# Fitting a minibinder to 2-oxoacid:ferredoxin oxidoreductase subunit gamma

How can a small protein cover a surface that mixes oily side chains, charged groups and exposed backbone? Burying nonpolar atoms is generally favorable, but each polar group that loses its water needs a new partner. This site on the gamma subunit of a bacterial 2-oxoacid:ferredoxin oxidoreductase poses that problem across helices, strands and loops.

Target sequence: MREEIIVAGFGGQGILFAGKLLTWAGLIEGKKVTCIPSYGAEMRGGTANCHVIISTEEISSPVVDNPTLLIVLNEQSLEKFLPRLRKGGTLVYNSSLIEKEITREDVEIFSVPANELAEELGHTLLANMIILGALAYYKKVVELESLIKCLPNLLVGKEKFIEPNTRALMRGYEFARDKG

Starting binder: DEEELYKFEFMFVAGPNGNYVIADPEVFRDDDDDDDNKYRFKVSVKRFSVKDFDDGDLDKRSKDEEVEDDDKTYDDPEEAKEAAIFYAFDKFK

Co-folded model of the target and the binder:
Amino acid sequence: MREEIIVAGFGGQGILFAGKLLTWAGLIEGKKVTCIPSYGAEMRGGTANCHVIISTEEISSPVVDNPTLLIVLNEQSLEKFLPRLRKGGTLVYNSSLIEKEITREDVEIFSVPANELAEELGHTLLANMIILGALAYYKKVVELESLIKCLPNLLVGKEKFIEPNTRALMRGYEFARDKG
Amino acid sequence: DEEELYKFEFMFVAGPNGNYVIADPEVFRDDDDDDDNKYRFKVSVKRFSVKDFDDGDLDKRSKDEEVEDDDKTYDDPEEAKEAAIFYAFDKFK
Repeated sequence: MREEIIVAGFGGQGILFAGKLLTWAGLIEGKKVTCIPSYGAEMRGGTANCHVIISTEEISSPVVDNPTLLIVLNEQSLEKFLPRLRKGGTLVYNSSLIEKEITREDVEIFSVPANELAEELGHTLLANMIILGALAYYKKVVELESLIKCLPNLLVGKEKFIEPNTRALMRGYEFARDKG
Repeated sequence: DEEELYKFEFMFVAGPNGNYVIADPEVFRDDDDDDDNKYRFKVSVKRFSVKDFDDGDLDKRSKDEEVEDDDKTYDDPEEAKEAAIFYAFDKFK
């Protein structure tokens, strides 16, 4: 398997944390991984992105030009990165902040109301974890358990956030499973 | 000037042995000469075993850092950034 992933959104949406969590989950599953946070000129204007590659085979370049999987949390990032999504690839997007009709017919598309689901948990800043939880159900790039297992190592000194992030991952996974 | 212009994390897993590298490329202005328009990079490397996945911060788990560079200067800080990424990827994978 090989997934070339771009995770993108506003800088305040925890994009780099989501990219790191994906990367570490792939690592503990014994896969080859690369992670480049905030690559390219796309960083200006308050947007953030992360290039993540997770593969069972050797990775020849850490840069993602044409992703197989695009995860976007806002409309600006959707507009910027959707044209780069590979034919036959997958889009997972935050429908709470993206009301635009997506016209690509050559890709698989999953919508997640990530902000609304995060608000149910009392933590609107957890939309990034909601969407990763849903991703774990839809695309099995990494297992939900692996994402959860990595949280303590990414939240050293912030241990009070381990449980809220865990709940958000689980909630996103449940949403995707129930929606089908 | 010793200030960091860019700092970012870059990591990958090397094969079935379960070892991995966290490489932290940094780009900075070269102040060895009077040329203020020259940039260099350095890469700080921390090596870990996947088996050592425990409750610590992986970025802070090891104090053993190797600092390397390509001994070159660049006119454009973005060029230095790209060079640092590929140096780290090729050298320490």

All structures and outcomes here come from computational prediction rather than measurement. Each step makes its replacements in the incumbent, the best design so far.

## Step 1: F8W

Problem: What happens when a binder loop phenylalanine grows into tryptophan?

Solution: The modelled interface holds about level, and the incumbent stays. F8 only grazes target P37, and tryptophan finds no lasting partner. Binder F10 gains contact with target C35, without evident benefit.

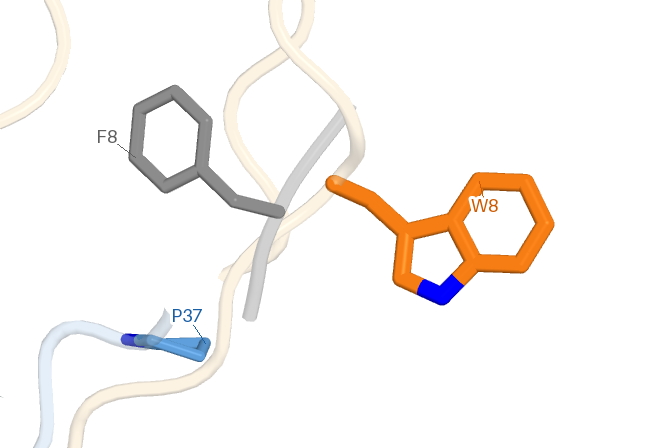
F8W beside target P37, with the old side chain gray, the new one orange and target residues blue. The close-ups each come from a single predicted structure, whose polar contacts are dashed; some don't hold up in repeat predictions, and the text doesn't count them.

## Step 2: V50I

Problem: Does one extra carbon matter in the binder's second helix?

Solution: The modelled interface improves, and V50I is carried forward. Valine rests against target L27, while isoleucine also reaches I28. The longer branch probably covers this nonpolar patch of the target helix more fully.

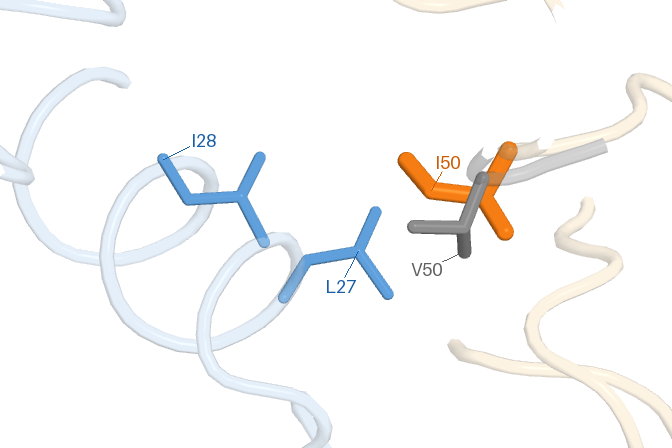
V50I with target L27 and I28.

## Step 3: F53L

Problem: In the same binder helix, what follows from trading an aromatic ring for leucine?

Solution: The modelled interface deteriorates, so F53 stays. Phenylalanine touches target I28, K149, C150 and N153, and its backbone hydrogen-bonds to N153. Leucine meets only target W24, suggesting that it lacks the reach to span this surface.

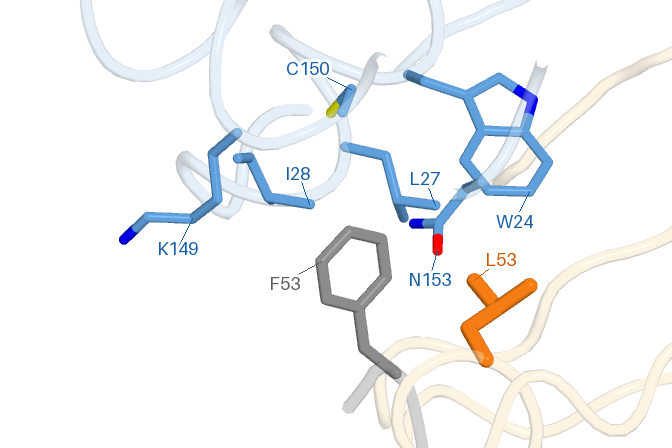
F53L among target W24, L27, I28, K149, C150 and N153.

## Step 4: F12E and E82L

Problem: Suppose the binder's first strand gains a negative charge while its third helix loses one. What results?

Solution: Both replacements are dropped because the modelled interface deteriorates. F12 lay against target T34, whereas glutamate sits near the like charge of target E58. Binder E82 hydrogen-bonded to target Y39, whereas leucine merely brushes target V63. Either change could be responsible.

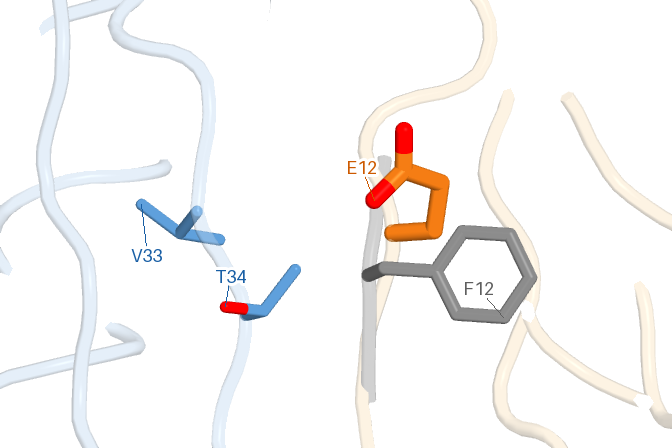
F12E beside target V33 and T34.

## Step 5: L58A and E78Y

Problem: How does the binder fare with a trimmed loop leucine and a new tyrosine in its third helix?

Solution: The modelled interface improves, and both replacements join the incumbent. Alanine keeps leucine's contact with target W24 but gives up N153. E78 only skimmed target G40 and A41, while tyrosine lies against target R44 and hydrogen-bonds to it. Binder M11 also gains target L27. A ring bearing a hydroxyl suits arginine's flat, polar tip, though neither replacement can be credited alone.

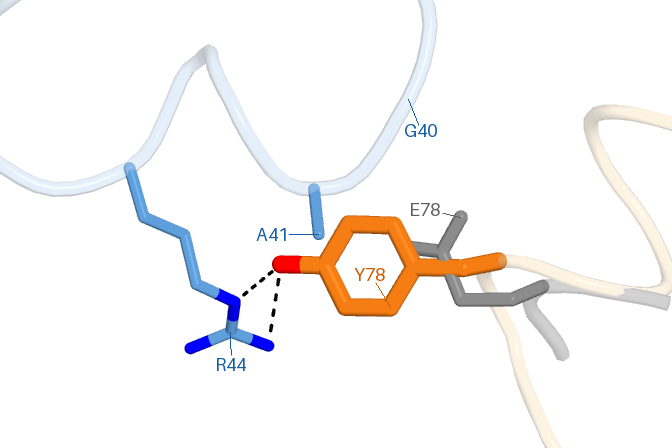
E78Y with target G40, A41 and R44.

## Step 6: M11N and F12L

Problem: What do asparagine and leucine do as neighbors in the binder's first strand?

Solution: The modelled interface deteriorates sharply, and the pair is discarded. M11 had touched target T23, W24 and L27 and shared a backbone hydrogen bond with C35, while F12 covered target T34. The altered binder cannot be placed reliably, so there are no new contacts to interpret.

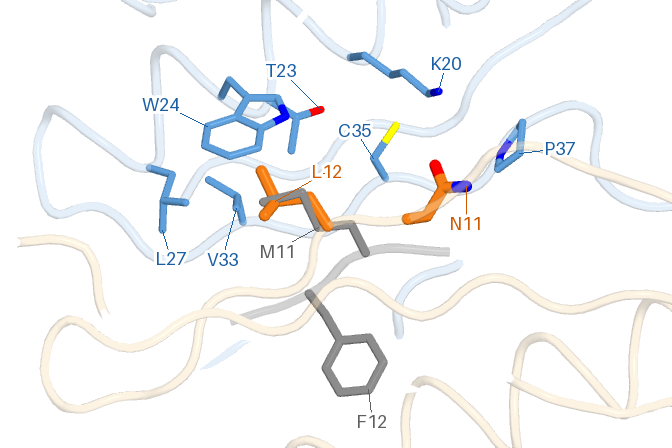
M11N and F12L near target T23, W24, L27, V33 and C35.

## Step 7: M11K

Problem: Lysine is long and flexible, like methionine. How does it serve at binder position 11?

Solution: With lysine the modelled interface deteriorates, so M11 remains. Contacts with target T23, W24 and L27 give way to a faint touch on C35. Binder F12 also loses target T34, and binder V13 loses target K32 and its backbone bond to V33. A charge seems poorly suited to this largely nonpolar spot.

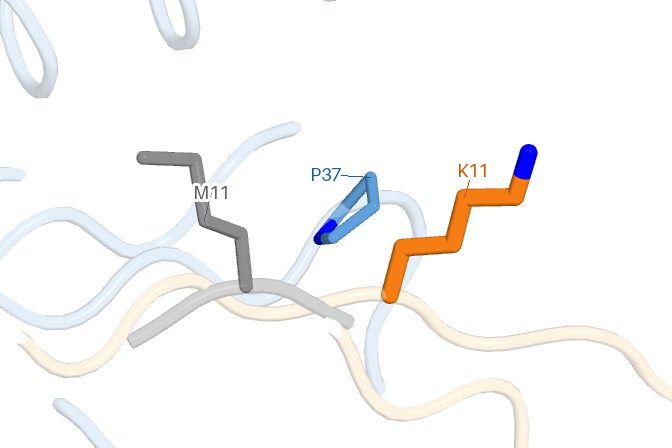
M11K near target P37, with the old binder laid onto the new pose.

## Step 8: Y20W and Y78D

Problem: What if one binder tyrosine, in the second strand, becomes tryptophan and another, in the third helix, becomes aspartate?

Solution: The modelled interface deteriorates greatly, and both tyrosines stay. Either ring at position 20 touches target W24 and L27, but aspartate loses the hold on target R44 and finds no steady substitute. Binder M11 slips from target L27, and binder V13 from target K32 and V33. Losing R44 is a plausible cause, although the bulkier tryptophan may contribute.

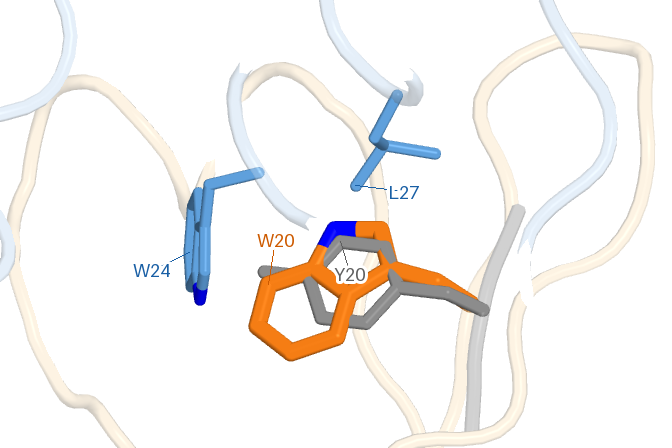
Y20W against target W24 and L27.

## Step 9: E82H

Problem: How does histidine compare with glutamate in the binder's third helix?

Solution: The modelled interface is essentially unchanged, and the incumbent keeps E82. Both residues hydrogen-bond to target Y39, though only glutamate also nestles against it. The hydrogen bond may matter more than the charge.

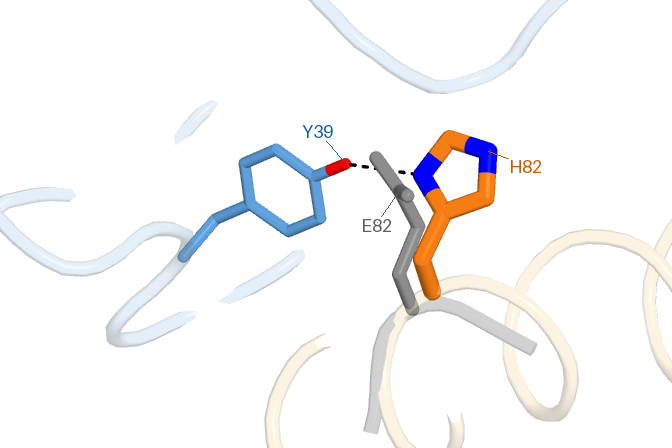
E82H beside target Y39.

## Step 10: F12L

Problem: What does this replacement in the binder's first strand do on its own?

Solution: The modelled interface deteriorates, and F12 is retained. The ring rested on target T34, but leucine hardly reaches V33 or T34, and binder M11 loses target L27. The setback is smaller than in step 6, suggesting that M11N added to the damage there.

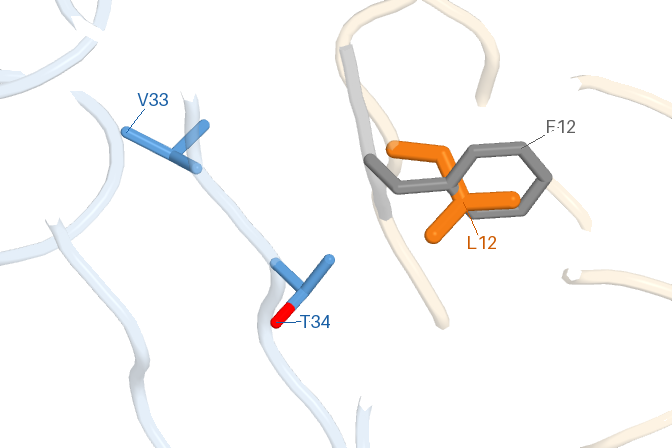
F12L with target V33 and T34.

## Step 11: F89D

Problem: Late in the binder's third helix, what comes of exchanging phenylalanine for aspartate?

Solution: The modelled interface deteriorates severely, so F89 stays. Its ring spanned target T34 and the loop of I59, S60, S61 and P62. With aspartate, no trustworthy arrangement of the complex emerges. A short, charged group probably cannot cover that area and is costly to strip of water.

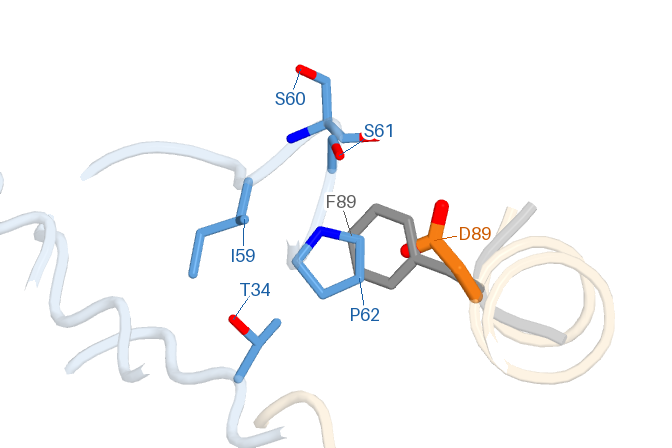
F89D among target T34, I59, S60, S61 and P62.

## Step 12: F53T

Problem: How does small, polar threonine fare in the binder's second helix?

Solution: It is rejected, as the modelled interface deteriorates steeply. The incumbent's F53 touches target W24, I28, C150 and N153, and threonine keeps only W24. Farther off, binder F10 loses target I36, and binder M11 loses target L27 and its backbone bond to C35. Together with step 3, this suggests that the large ring helps seat the binder.

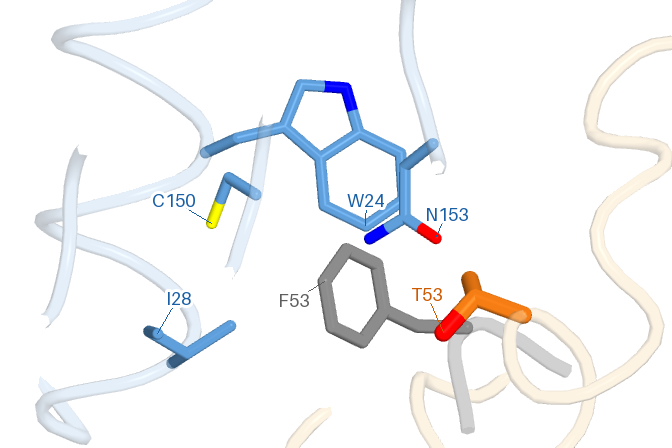
F53T with target W24, I28, C150 and N153.

## Step 13: F8Q

Problem: What is the effect of a polar amide at position 8 in the binder's loop?

Solution: The modelled interface deteriorates, leaving F8 in place. Phenylalanine now leans on target P37, and glutamine keeps that contact while adding target M43. The contacts do not explain this result.

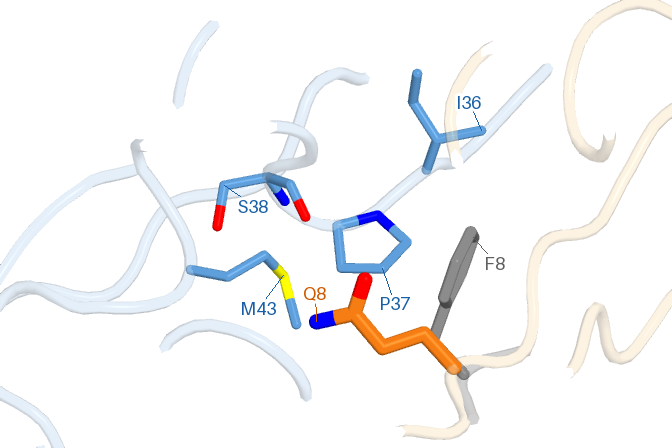
F8Q near target I36, P37, S38 and M43.

## Step 14: F8E and I85L

Problem: What happens with glutamate in that loop and an isomer of isoleucine in the binder's third helix?

Solution: The modelled interface deteriorates, and neither replacement is kept. Position 8 still touches target P37, and position 85 still touches target I36 and Y39, though binder A58 loses target W24. The effects of the new charge and the altered branching cannot be separated.

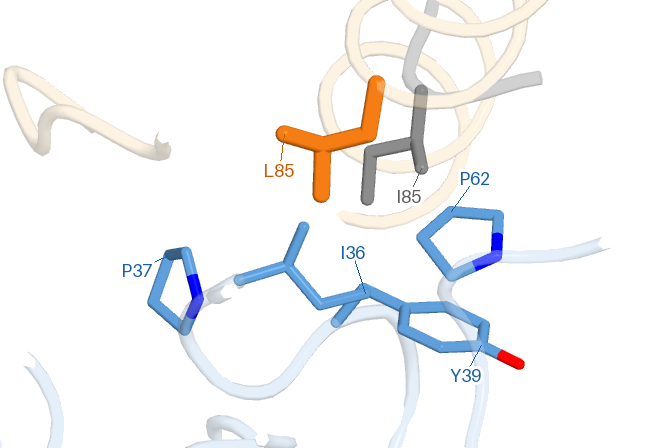
I85L with target I36, P37, Y39 and P62.

## Step 15: V13K

Problem: How does the binder's first strand respond to lysine in place of valine?

Solution: The incumbent stands, because the modelled interface deteriorates. Valine touches target K32 and V33 and pairs with the V33 backbone. Lysine keeps only the K32 contact, and binder F86 loses target P62. Bringing two positive side chains together may disturb the strand pairing.

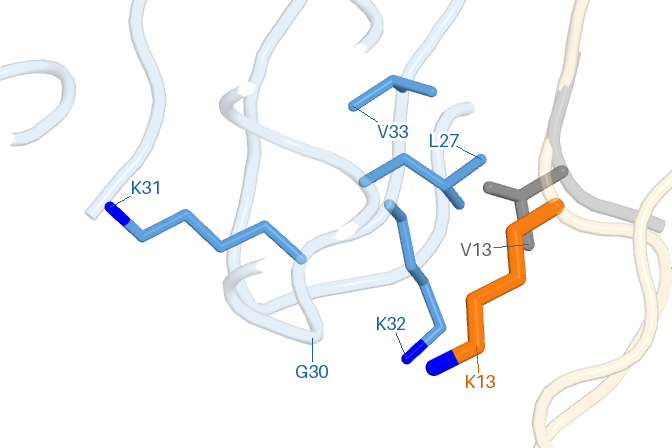
V13K near target L27, G30, K31, K32 and V33.

## Step 16: F12Y

Problem: Does adding a hydroxyl to this ring in the binder's first strand make a difference?

Solution: Yes, the modelled interface deteriorates, and F12 remains. Steady contact with target T34 becomes a glancing touch on V33 and T34. Binder V13 loses its contact and backbone bond with target V33, and binder M11 loses target L27. As leucine also fell short, the position appears sensitive to exact shape.

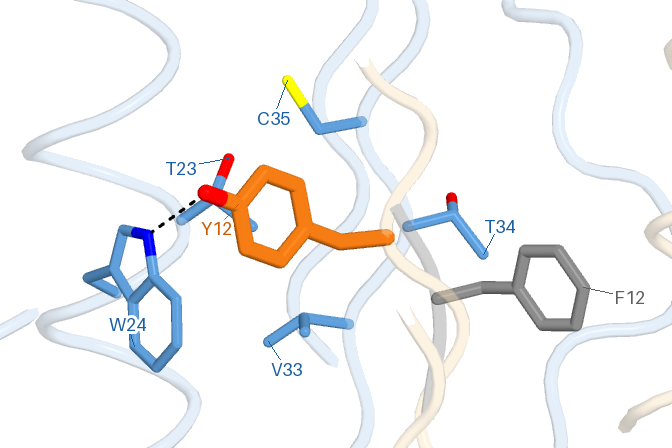
F12Y with target T23, W24, V33, T34 and C35.

## Step 17: V13S

Problem: What does serine do at position 13 of the same binder strand?

Solution: The modelled interface improves, and V13S enters the incumbent. Serine no longer rests against target V33, but it keeps the K32 contact and the backbone pairing, and adds a hydrogen bond to the V33 backbone. The backbone of binder G15 now bonds to target K32, and that of binder F53 to target N153. Binder L5 reaches target M43, while binder M11 loses target L27. A small hydroxyl plausibly satisfies the target strand's edge in a way that valine and lysine do not.

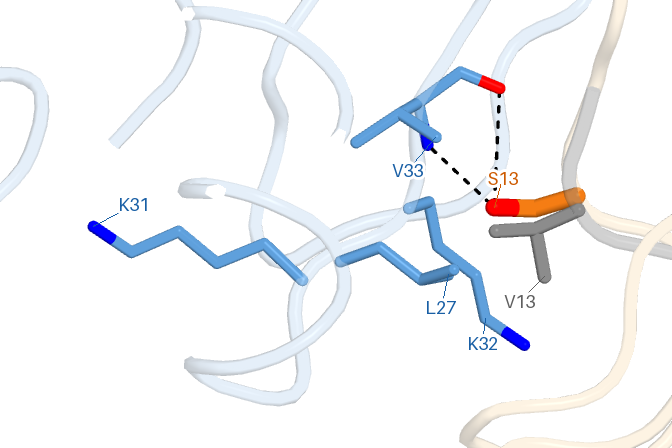
V13S with target L27, K31, K32 and V33.

## The design with V13S, V50I, L58A and E78Y

The best design overall carries these four replacements. Its modelled interface improves greatly on the starting one and is predicted with confidence.

Final binder: DEEELYKFEFMFSAGPNGNYVIADPEVFRDDDDDDDNKYRFKVSVKRFSIKDFDDGDADKRSKDEEVEDDDKTYDDPYEAKEAAIFYAFDKFK

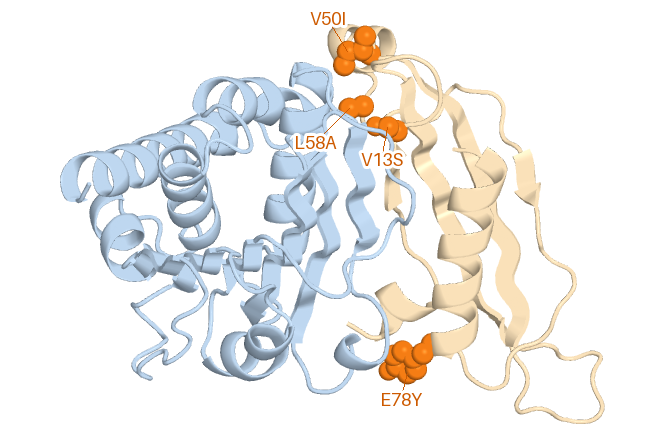
The final complex, with the target pale blue, the binder pale orange and side chains that differ from the start as orange spheres.

## What this target wants from a binder

The predictions favor a binder strand that pairs with the backbone of target V33 and C35. Along it, they prefer nonpolar M11 against target T23 and W24, phenylalanine at 12 over target T34, and a small hydrogen-bonding serine at 13.

Around that strand, they favor large rings: binder F53 against target W24, I28, C150 and N153, and binder F89 across target T34 and the loop from I59 to P62. Isoleucine at binder position 50 suits target L27 and I28. Binder Y78 beside target R44 looks useful, though it was never changed alone, and position 82 accepts either glutamate or histidine as a partner for target Y39.

The predictions disfavor shrinking the rings at binder positions 12, 53 and 89, adding a hydroxyl at 12, and placing glutamine at 8, lysine at 11 or 13, or aspartate at 89. Among the replacements tested alone, added polarity pays off only where the new group finds a hydrogen-bonding partner.